# Exploring a minibinder for a cyanobacterial rhodanese-like protein

The target is a rhodanese-like domain-containing protein from Cyanophyceae.

Target sequence: MSQYADSSVLVDTQWLANHLNDPNVRIIEVDMSLEPYKNAHIPSAVFWNIFTDLLLPDLKMNWDAQAFEKLMARSGITNDTTVIAYGSYPGTGAWIFWLLKVFGHENARVLNGGYQKWKSEACPLLMRRLTLLMRSPAFKTLHFYAKLYLPITTILTHGL

Starting binder sequence: MIRNYEDLSFEEVKRFLILFFQAQANNDGEMSSPDLVQFLQTFKNDLSQKDSPDAKKVVEVLGAVLADPEIAKLKTSEEVKAALRRTVAKLAAL

Backbone model:
């Protein structure tokens, strides 16, 4: 057990699945392009593009605090909002946790197992072919289609 | 409410790095050796933009880990997470 561990940082997939409609929770998908998000994403997730929303043209981090504040505001994030980020690549959630803490947003968590575990446990997903929002129990049908989407899921988890 | 990156103290930077490195090491998600390299390089690059002697100490630690040829030889996610935990220990010692 690490003496620096903070178990409140990680949240489990079941916790997040039970908070998909919580107005004090905001889920962010962070990726290099919009296509993975359009194909499938966690319900209520807002999309951030790494290159246009987070980096400068020279691929260095954009440390402009006002730009980051505007990004949070258009994403529906207030001081009371718990933010949880995920993306196609391992470490995305931890990176966004880092950025949020650096910019002074204290209510940030990291999804345990990330998007990979979320999909493998058949947690709720919105899929491109089912663009209409579906409520429970319709999400169970969407989960079945998400599991059949293995080739794209494999690509998303290994991007680079 | 919003904060400027250049105003962070070294203790805050160190605390945040340790928190999310440990969170990543304890994360159930699989992590390959290339994933670890990308992870460490991301934070090294972020910290290189901070103009402080203490941020340079962290950058030097991360650079040394990335230069270690043993990183490329890690075969399992558990070996990768162990390497990440060793990096946390080096950061905690700063």
């Amino acid at each position: 057990m690490s003496q620096y561990a903070d178990s409140s940082v990680l949240v489990d997939t079941q916790w997040l699945a039970n908070h998909l409609n919580d107005p004090n929770v905001r889920i962010i998908e962070v990726d290099m392009s919009l296509e993975p998000y359009k194909n499938a994403h966690i319900p209520s997730a807002v999309f951030w593009n790494i290159f246009t929303d987070l980096l400068l043209p020279d691929l260095k981090m954009n440390w402009d605090a006002q730009a980051f504040e505007k990004l949070m505001a258009r994403s529906g994030i207030t001081n009371d909002t718990t933010v949880i980020a995920y993306g196609s690549y391992p470490g995305t959630g931890a990176w966004i946790f880092w950025l949020l803490k650096v910019f002074g947003h204290e209510n940030a968590r990291v999804l345990n197992g990330g998007y990979q575990k979320w999909k493998s446990e058949a947690c709720p997903l919105l899929m491109r072919r089912l663009t209409l929002l579906m409520r429970s129990p319709a999400f169970k049908t969407l989960h079945f289609y998400a599991k059949l989407y293995l080739p794209i899921t494999t690509i998303l988890t290994h991007g680079l | 409410m919003i904060r400027n990156y250049e105003d962070l103290s070294f203790e805050e930077v160190k605390r945040f790095l340790i928190l999310f490195f440990q969170a990543q090491a304890n994360n159930d998600g699989e992590m390959s050796s290339p994933d670890l390299v990308q992870f460490l390089q991301t934070f090294k690059n972020d910290l290189s933009q901070k103009d402080s002697p203490d941020a340079k100490k962290v950058v030097e630690v991360l650079g040394a880990v990335l230069a270690d040829p043993e990183i490329a030889k890690l075969k399992t996610s558990e070996e990768v997470k162990a390497a990440l935990r060793r990096t946390v220990a080096k950061l905690a010692a700063l």

Every structure and every effect on binding described here is a computational prediction, not a measurement.

## Round 1: R3H

The binder's R3, in the N-terminal loop, hydrogen-bonds to the backbone of target K101, V102 and F103 and rests against F103 and G104. What does R3H do to affinity?

Prediction: It lowers it sharply.

H3 holds no stable contact, and the whole binder shifts. Binder L17, A23 and F39 lose target W98, V9 and G91, respectively. This wider displacement may matter more than the local loss. The starting binder remains the working design.

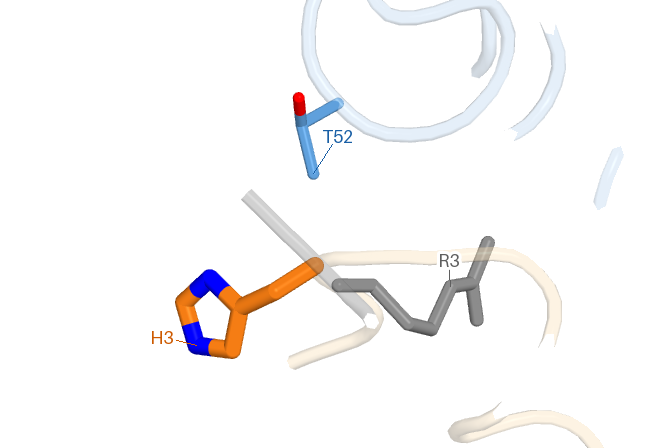
R3H near target T52, with the old binder laid onto the new pose, the old side chain gray, the new one orange and target residues blue. Each close-up shows one of several predicted models, with close polar atoms joined by dashes; the discussion ignores those that don't recur across predictions.

## Round 2: N26D

Binder N26, in helix 1, only grazes target L10 and N112. How does N26D alter the interaction?

Prediction: It leaves the strength essentially unaltered.

D26 grazes the same residues, probably too lightly for its charge to matter. Binder Q49 loses a hydrogen bond to target W63 at no evident cost. The mutation is not kept.

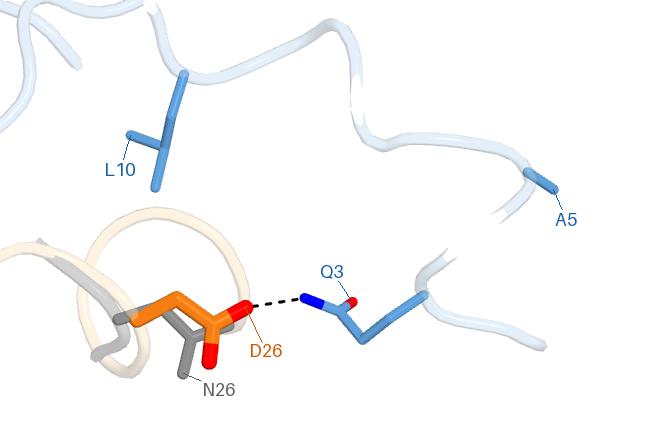
N26D beside target Q3, A5 and L10.

## Round 3: A92M

Binder A92, in helix 5, has no lasting contact with the target. Is A92M likely to make the binder stickier?

Prediction: Yes, likely stickier.

M92 reaches target Y4. Methionine's long, flexible, nonpolar side chain suits an aromatic ring and plausibly bridges a gap that alanine cannot. A92M joins the working design.

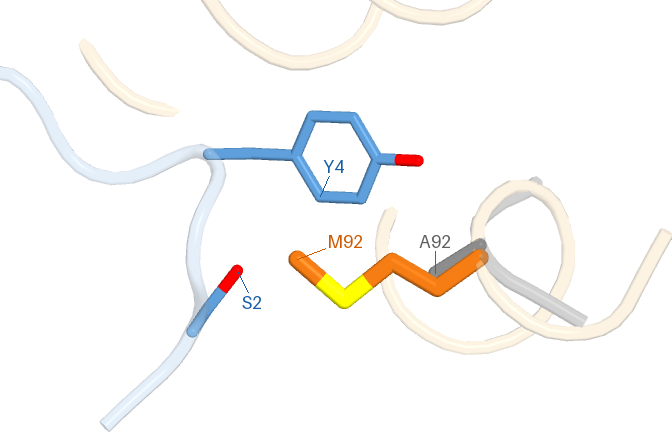
A92M beside target S2 and Y4.

## Round 4: D28E

Binder D28, in the loop after helix 1, nestles against target N112, hydrogen-bonds to it through both backbone and side chain, and forms a salt bridge with K117. Would D28E be a stronger or a weaker candidate?

Prediction: Much weaker, it seems.

The variant cannot be placed reliably on the target, so its contacts are unknown. Glutamate keeps the charge but adds a carbon, which suggests that this polar network depends on aspartate's exact reach. D28 stays.

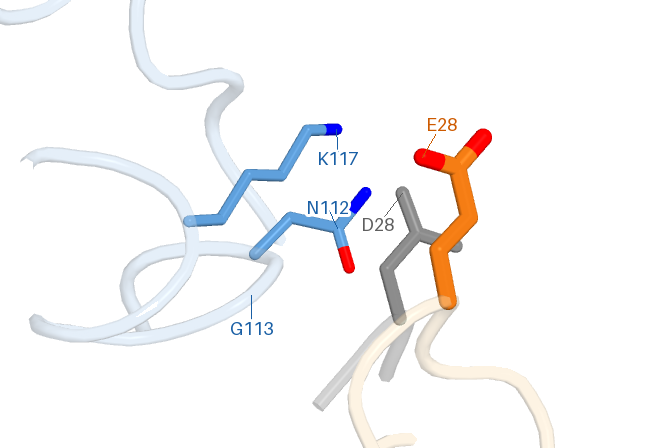
D28E laid onto the earlier design's pose, near target N112, G113 and K117.

## Round 5: F16H

Binder F16, in helix 1, lies against target W98, K101 and V102. How does F16H compare with the working design in affinity?

Prediction: It falls short.

The smaller, more polar H16 keeps W98 and K101 but loses V102. Binder I2 gains target M72, while binder Y5 loses W98 and Q49 loses its hydrogen bond to W63. These shifts together may unsettle this particular design, though none clearly explains the result. F16 stays.

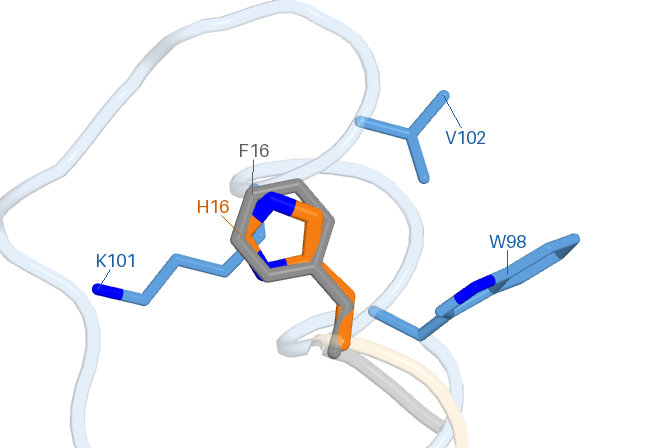
F16H beside target W98, K101 and V102.

## Round 6: F20A

Binder F20, a turn further along helix 1, presses against target A94, F97 and W98. How would binding shift with F20A?

Prediction: It would probably strengthen a great deal.

A20 still touches A94 and F97 but gives up W98. Binder Q24 now meets target G91 and hydrogen-bonds to its backbone, and binder N27 gains target L10. In helix 2, binder D46 and Q49 lose some of their links to target W63 and W98.

The phenylalanine may have been too bulky, with alanine letting helix 1 settle into a better fit. The working design is now F20A/A92M.

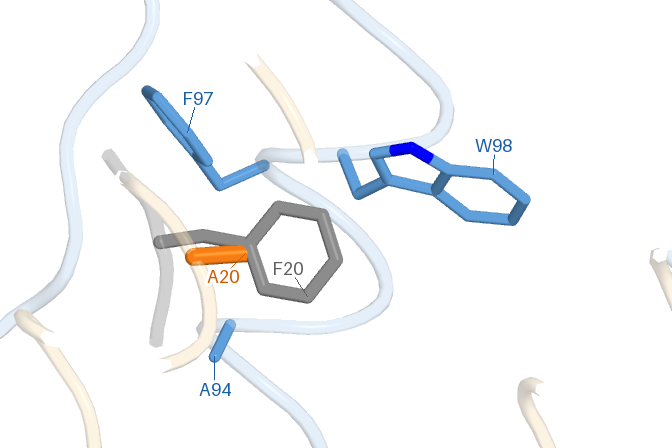
F20A beside target A94, F97 and W98.

## Round 7: V37A

Binder V37, in helix 2, makes no consistent contact with the target. What does V37A do to affinity?

Prediction: Nothing meaningful; affinity holds steady.

A37 is just as uninvolved, so trimming this side chain presumably removes nothing the interface uses. The working design is unchanged.

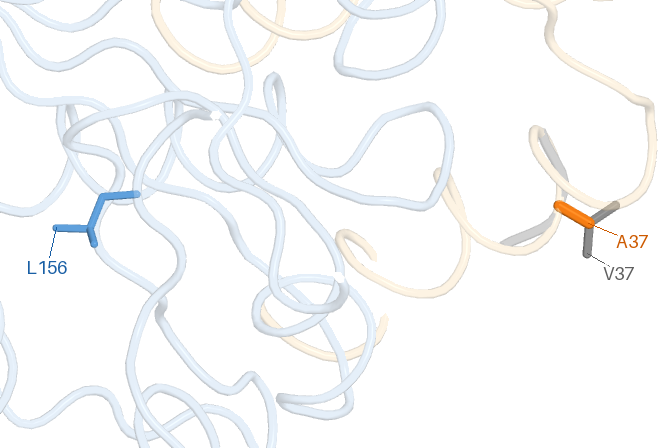
V37A near target L156.

## Round 8: R3K

Binder R3 still hydrogen-bonds to the backbone of target K101, V102 and F103 and touches G104. How does R3K alter the interaction?

Prediction: Its strength stays about the same.

K3 keeps the backbone-to-backbone bond with F103 and the G104 contact, but drops the bonds to K101 and V102. Binder R15 also loses target Y4. Arginine's extra hydrogen bonds appear dispensable in this design, but lysine offers no gain and is not kept.

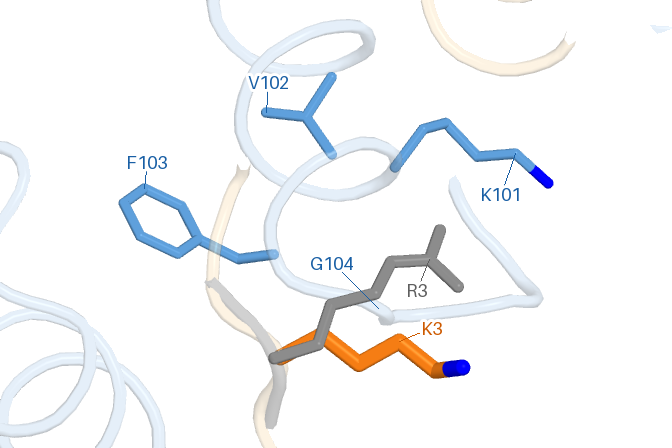
R3K beside target K101, V102, F103 and G104.

## Round 9: G29H

Binder G29, in the loop after helix 1, just brushes target G113. Is G29H likely to make the binder stickier?

Prediction: No, likely unchanged.

H29 settles against target P90 and G113, so there is room for a ring. Meanwhile binder R15 loses target Y4, and binder D46 and K50 lose their links to W63. Gains and losses may cancel, and G29 stays.

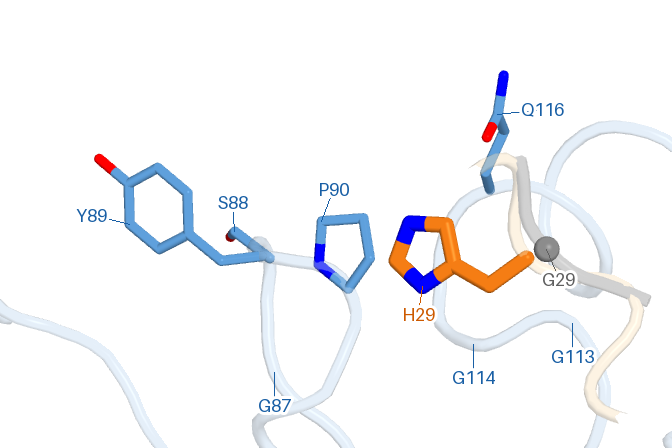
G29H near target Y89, P90, G113 and G114.

## Round 10: F16E

In the working design, binder F16 still rests on target W98, K101 and V102. Would F16E be a stronger or a weaker candidate?

Prediction: Neither; it seems equivalent.

E16 retains only K101 and sits near the like charge of target E106, while binder R3 loses its bond to V102. The contacts do not explain why this is tolerated when histidine was not. Glutamate may suit the positive K101, or F20A, absent in round 5, may make the position more forgiving. F16 stays.

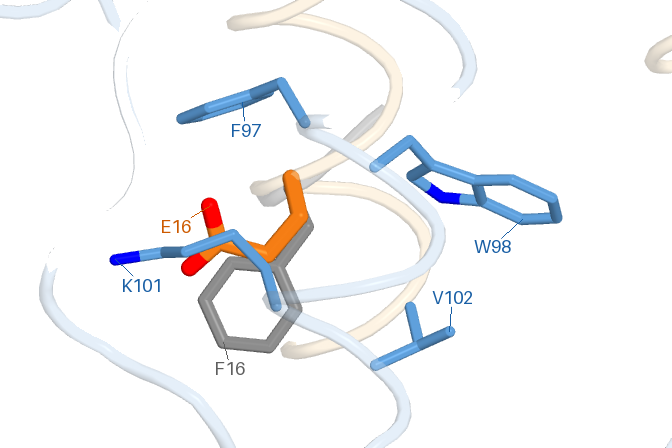
F16E beside target F97, W98, K101 and V102.

## Round 11: I18V

Binder I18, in helix 1, leans on target Y4. How does I18V compare with the working design in affinity?

Prediction: It matches it closely.

The shorter V18 no longer holds Y4, and binder R15 lets go too. Binder L19 and M92 still touch that ring, which may be enough. The mutation is set aside.

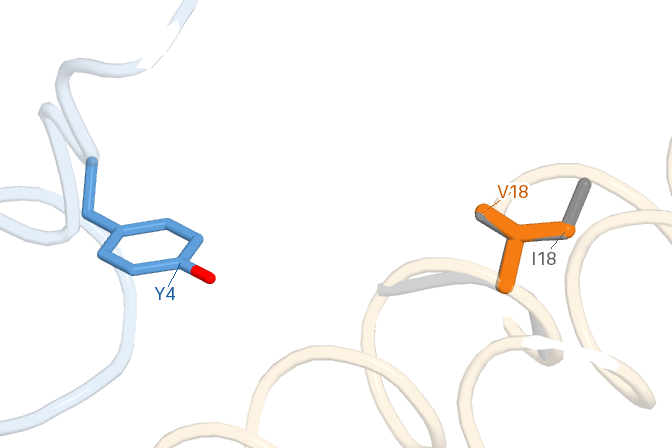
I18V beside target Y4.

## Round 12: F39H

Binder F39, in helix 2, covers target G91 and A94. How would binding shift with F39H?

Prediction: It would likely weaken severely.

No dependable binding arrangement emerges. Glycine and alanine offer a shallow surface that suits a broad nonpolar ring, and histidine may be too small and polar to be buried there. F39 stays.

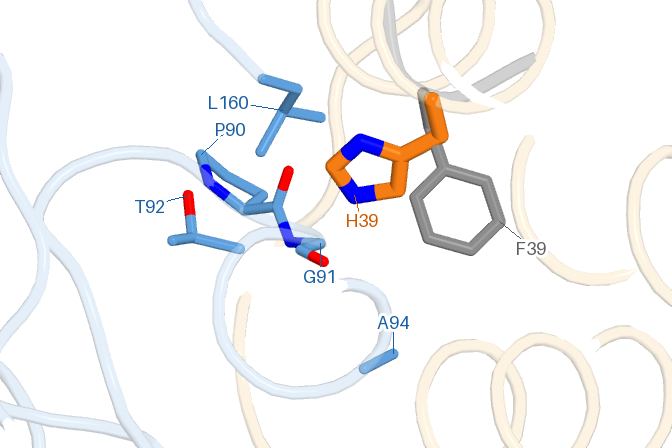
F39H laid onto the earlier design's pose, near target P90, G91, T92 and A94.

## Round 13: N27S

Binder N27, just past helix 1, touches target L10 and N112 and hydrogen-bonds to the backbone of G113. What does N27S do to affinity?

Prediction: Very little; affinity stays level.

S27 loses L10 and N112 but preserves the G113 bond, while binder A23 and D28 gain close contact with target V110 and K117, respectively. A small hydrogen-bonding residue seems sufficient here. Still, serine is no improvement, so N27 stays.

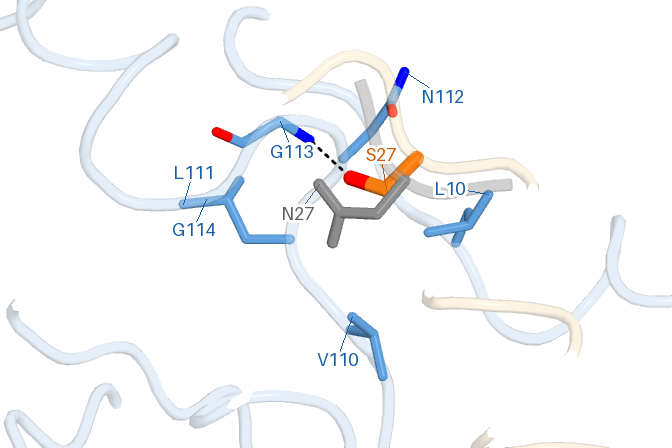
N27S beside target L10, N112 and G113.

## Round 14: R3E

Binder R3 links the N-terminal loop to the target's K101 to G104 stretch, mostly through hydrogen bonds to its backbone. How does R3E alter the interaction?

Prediction: Its strength is largely unaffected.

E3 has no persistent contact. Binder I2 loses target A65 and E69, and binder Y5 loses V102, but binder V13 gains V102 and a backbone hydrogen bond to W98, perhaps compensating.

Position 3's own contacts therefore seem optional in this design. The R3H setback may reflect its shifted pose or the absence of F20A/A92M. R3 is retained.

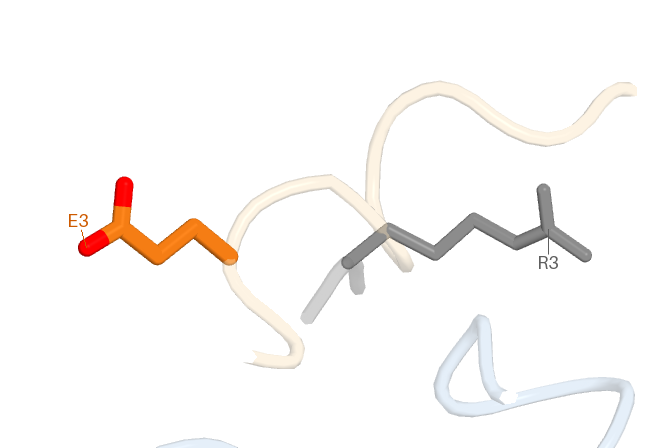
R3E with the old binder laid onto the new pose and no target residue close enough to be drawn.

## Round 15: Q49K

Binder Q49, in helix 2, touches target K60, M61 and W63 and hydrogen-bonds to the M61 backbone. Is Q49K likely to make the binder stickier?

Prediction: No, likely about as sticky as before.

K49 keeps only W63. Binder D46 trades its M61 contact and backbone bond to W63 for packing against W63 and a hydrogen bond to W98, and binder K50 loses W63. This edge seems to accept several arrangements. Q49 stays.

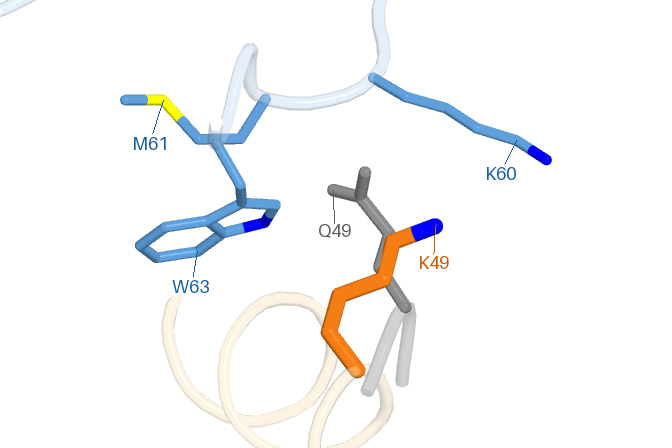
Q49K beside target K60, M61 and W63.

## Round 16: F16L

Binder F16 sets its aromatic ring among target W98, K101 and V102. Would F16L be a stronger or a weaker candidate?

Prediction: Neither; the two look comparable.

L16 reaches the same residues, so a nonpolar side chain apparently needs no ring to fit. Binder D46 and Q49 gain links to the target's tryptophans, while binder A20, A23 and D46 lose target A94, L10 and M61, respectively. The mutation is not adopted.

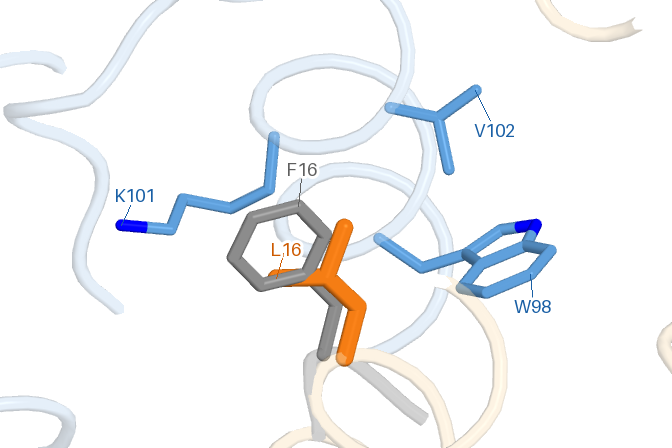
F16L beside target W98, K101 and V102.

## Round 17: R15M

Binder R15, in helix 1, lies against target Y4. How does R15M compare with the working design in affinity?

Prediction: It falls far short.

The variant finds no trustworthy position on the target. Losing Y4 is an unconvincing explanation, since that contact disappeared at no predicted cost in rounds 8, 9 and 11. Arginine's charge or polarity may support the binder in ways the contacts do not reveal. R15 stays.

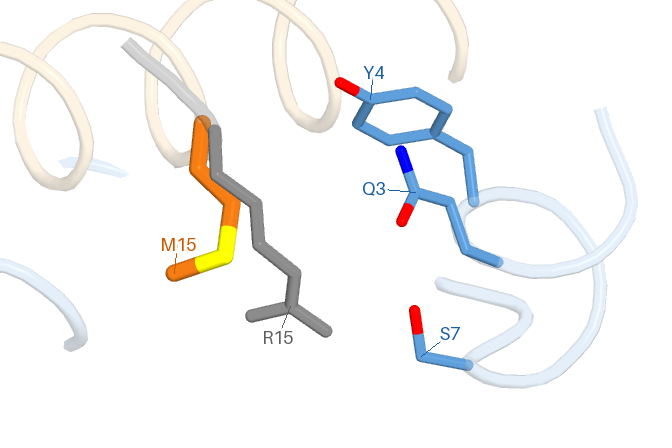
R15M laid onto the earlier design's pose, near target Q3, Y4 and S7.

## Round 18: L19G

Binder L19, in helix 1, contacts target Y4, V9 and F97. How would binding shift with L19G?

Prediction: It would probably not shift.

G19 only skims F97. Binder A23 loses target L10, and binder D46 gains packing against W63. Removing a well-placed leucine and adding helix-loosening glycine would ordinarily be costly, and the contacts do not explain the tolerance. L19 stays.

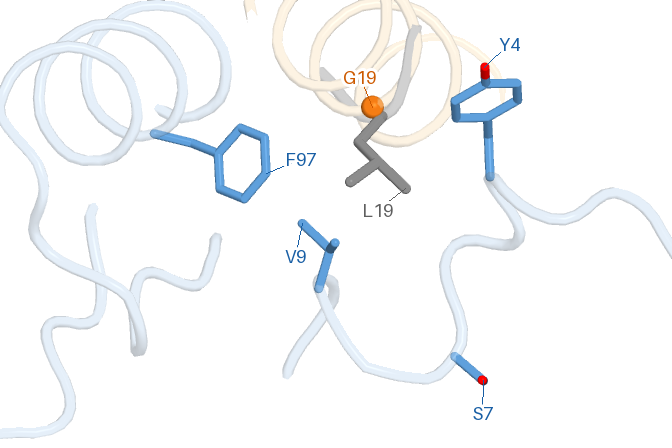
L19G beside target Y4, S7, V9 and F97.

## The final design

The best design overall is F20A/A92M, predicted to bind far better than the starting binder, with a confidently modelled interface.

Final binder sequence: MIRNYEDLSFEEVKRFLILAFQAQANNDGEMSSPDLVQFLQTFKNDLSQKDSPDAKKVVEVLGAVLADPEIAKLKTSEEVKAALRRTVAKLMAL

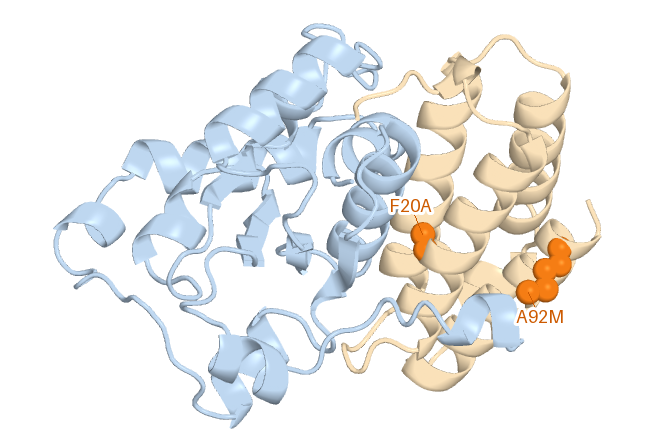
The final complex, with the target pale blue, the binder pale orange and the side chains changed from the start shown as orange spheres.

## What this target wants from a binder

The predictions favor careful sizing around target G91, A94 and F97: a small alanine at binder position 20 and a broad nonpolar phenylalanine at 39. They also favor aspartate at 28, paired with target N112 and K117, methionine at 92 to reach target Y4, and arginine at 15, for reasons that remain unclear. Binder L17, T42, F43 and D46 line target W95 and W98, but their importance is untested.

With F20A/A92M in place, binder positions 3, 16, 18, 19, 27, 29, 37 and 49 accept the substitutions tried with little predicted change, as does 26 in the starting design. Many contacts can evidently be traded away, at least one mutation at a time.

The predictions argue against phenylalanine's bulk at 20, a longer acid at 28, methionine at 15 and histidine at 39. Histidine at 3 or 16 also deserves caution, although both were tried only before F20A.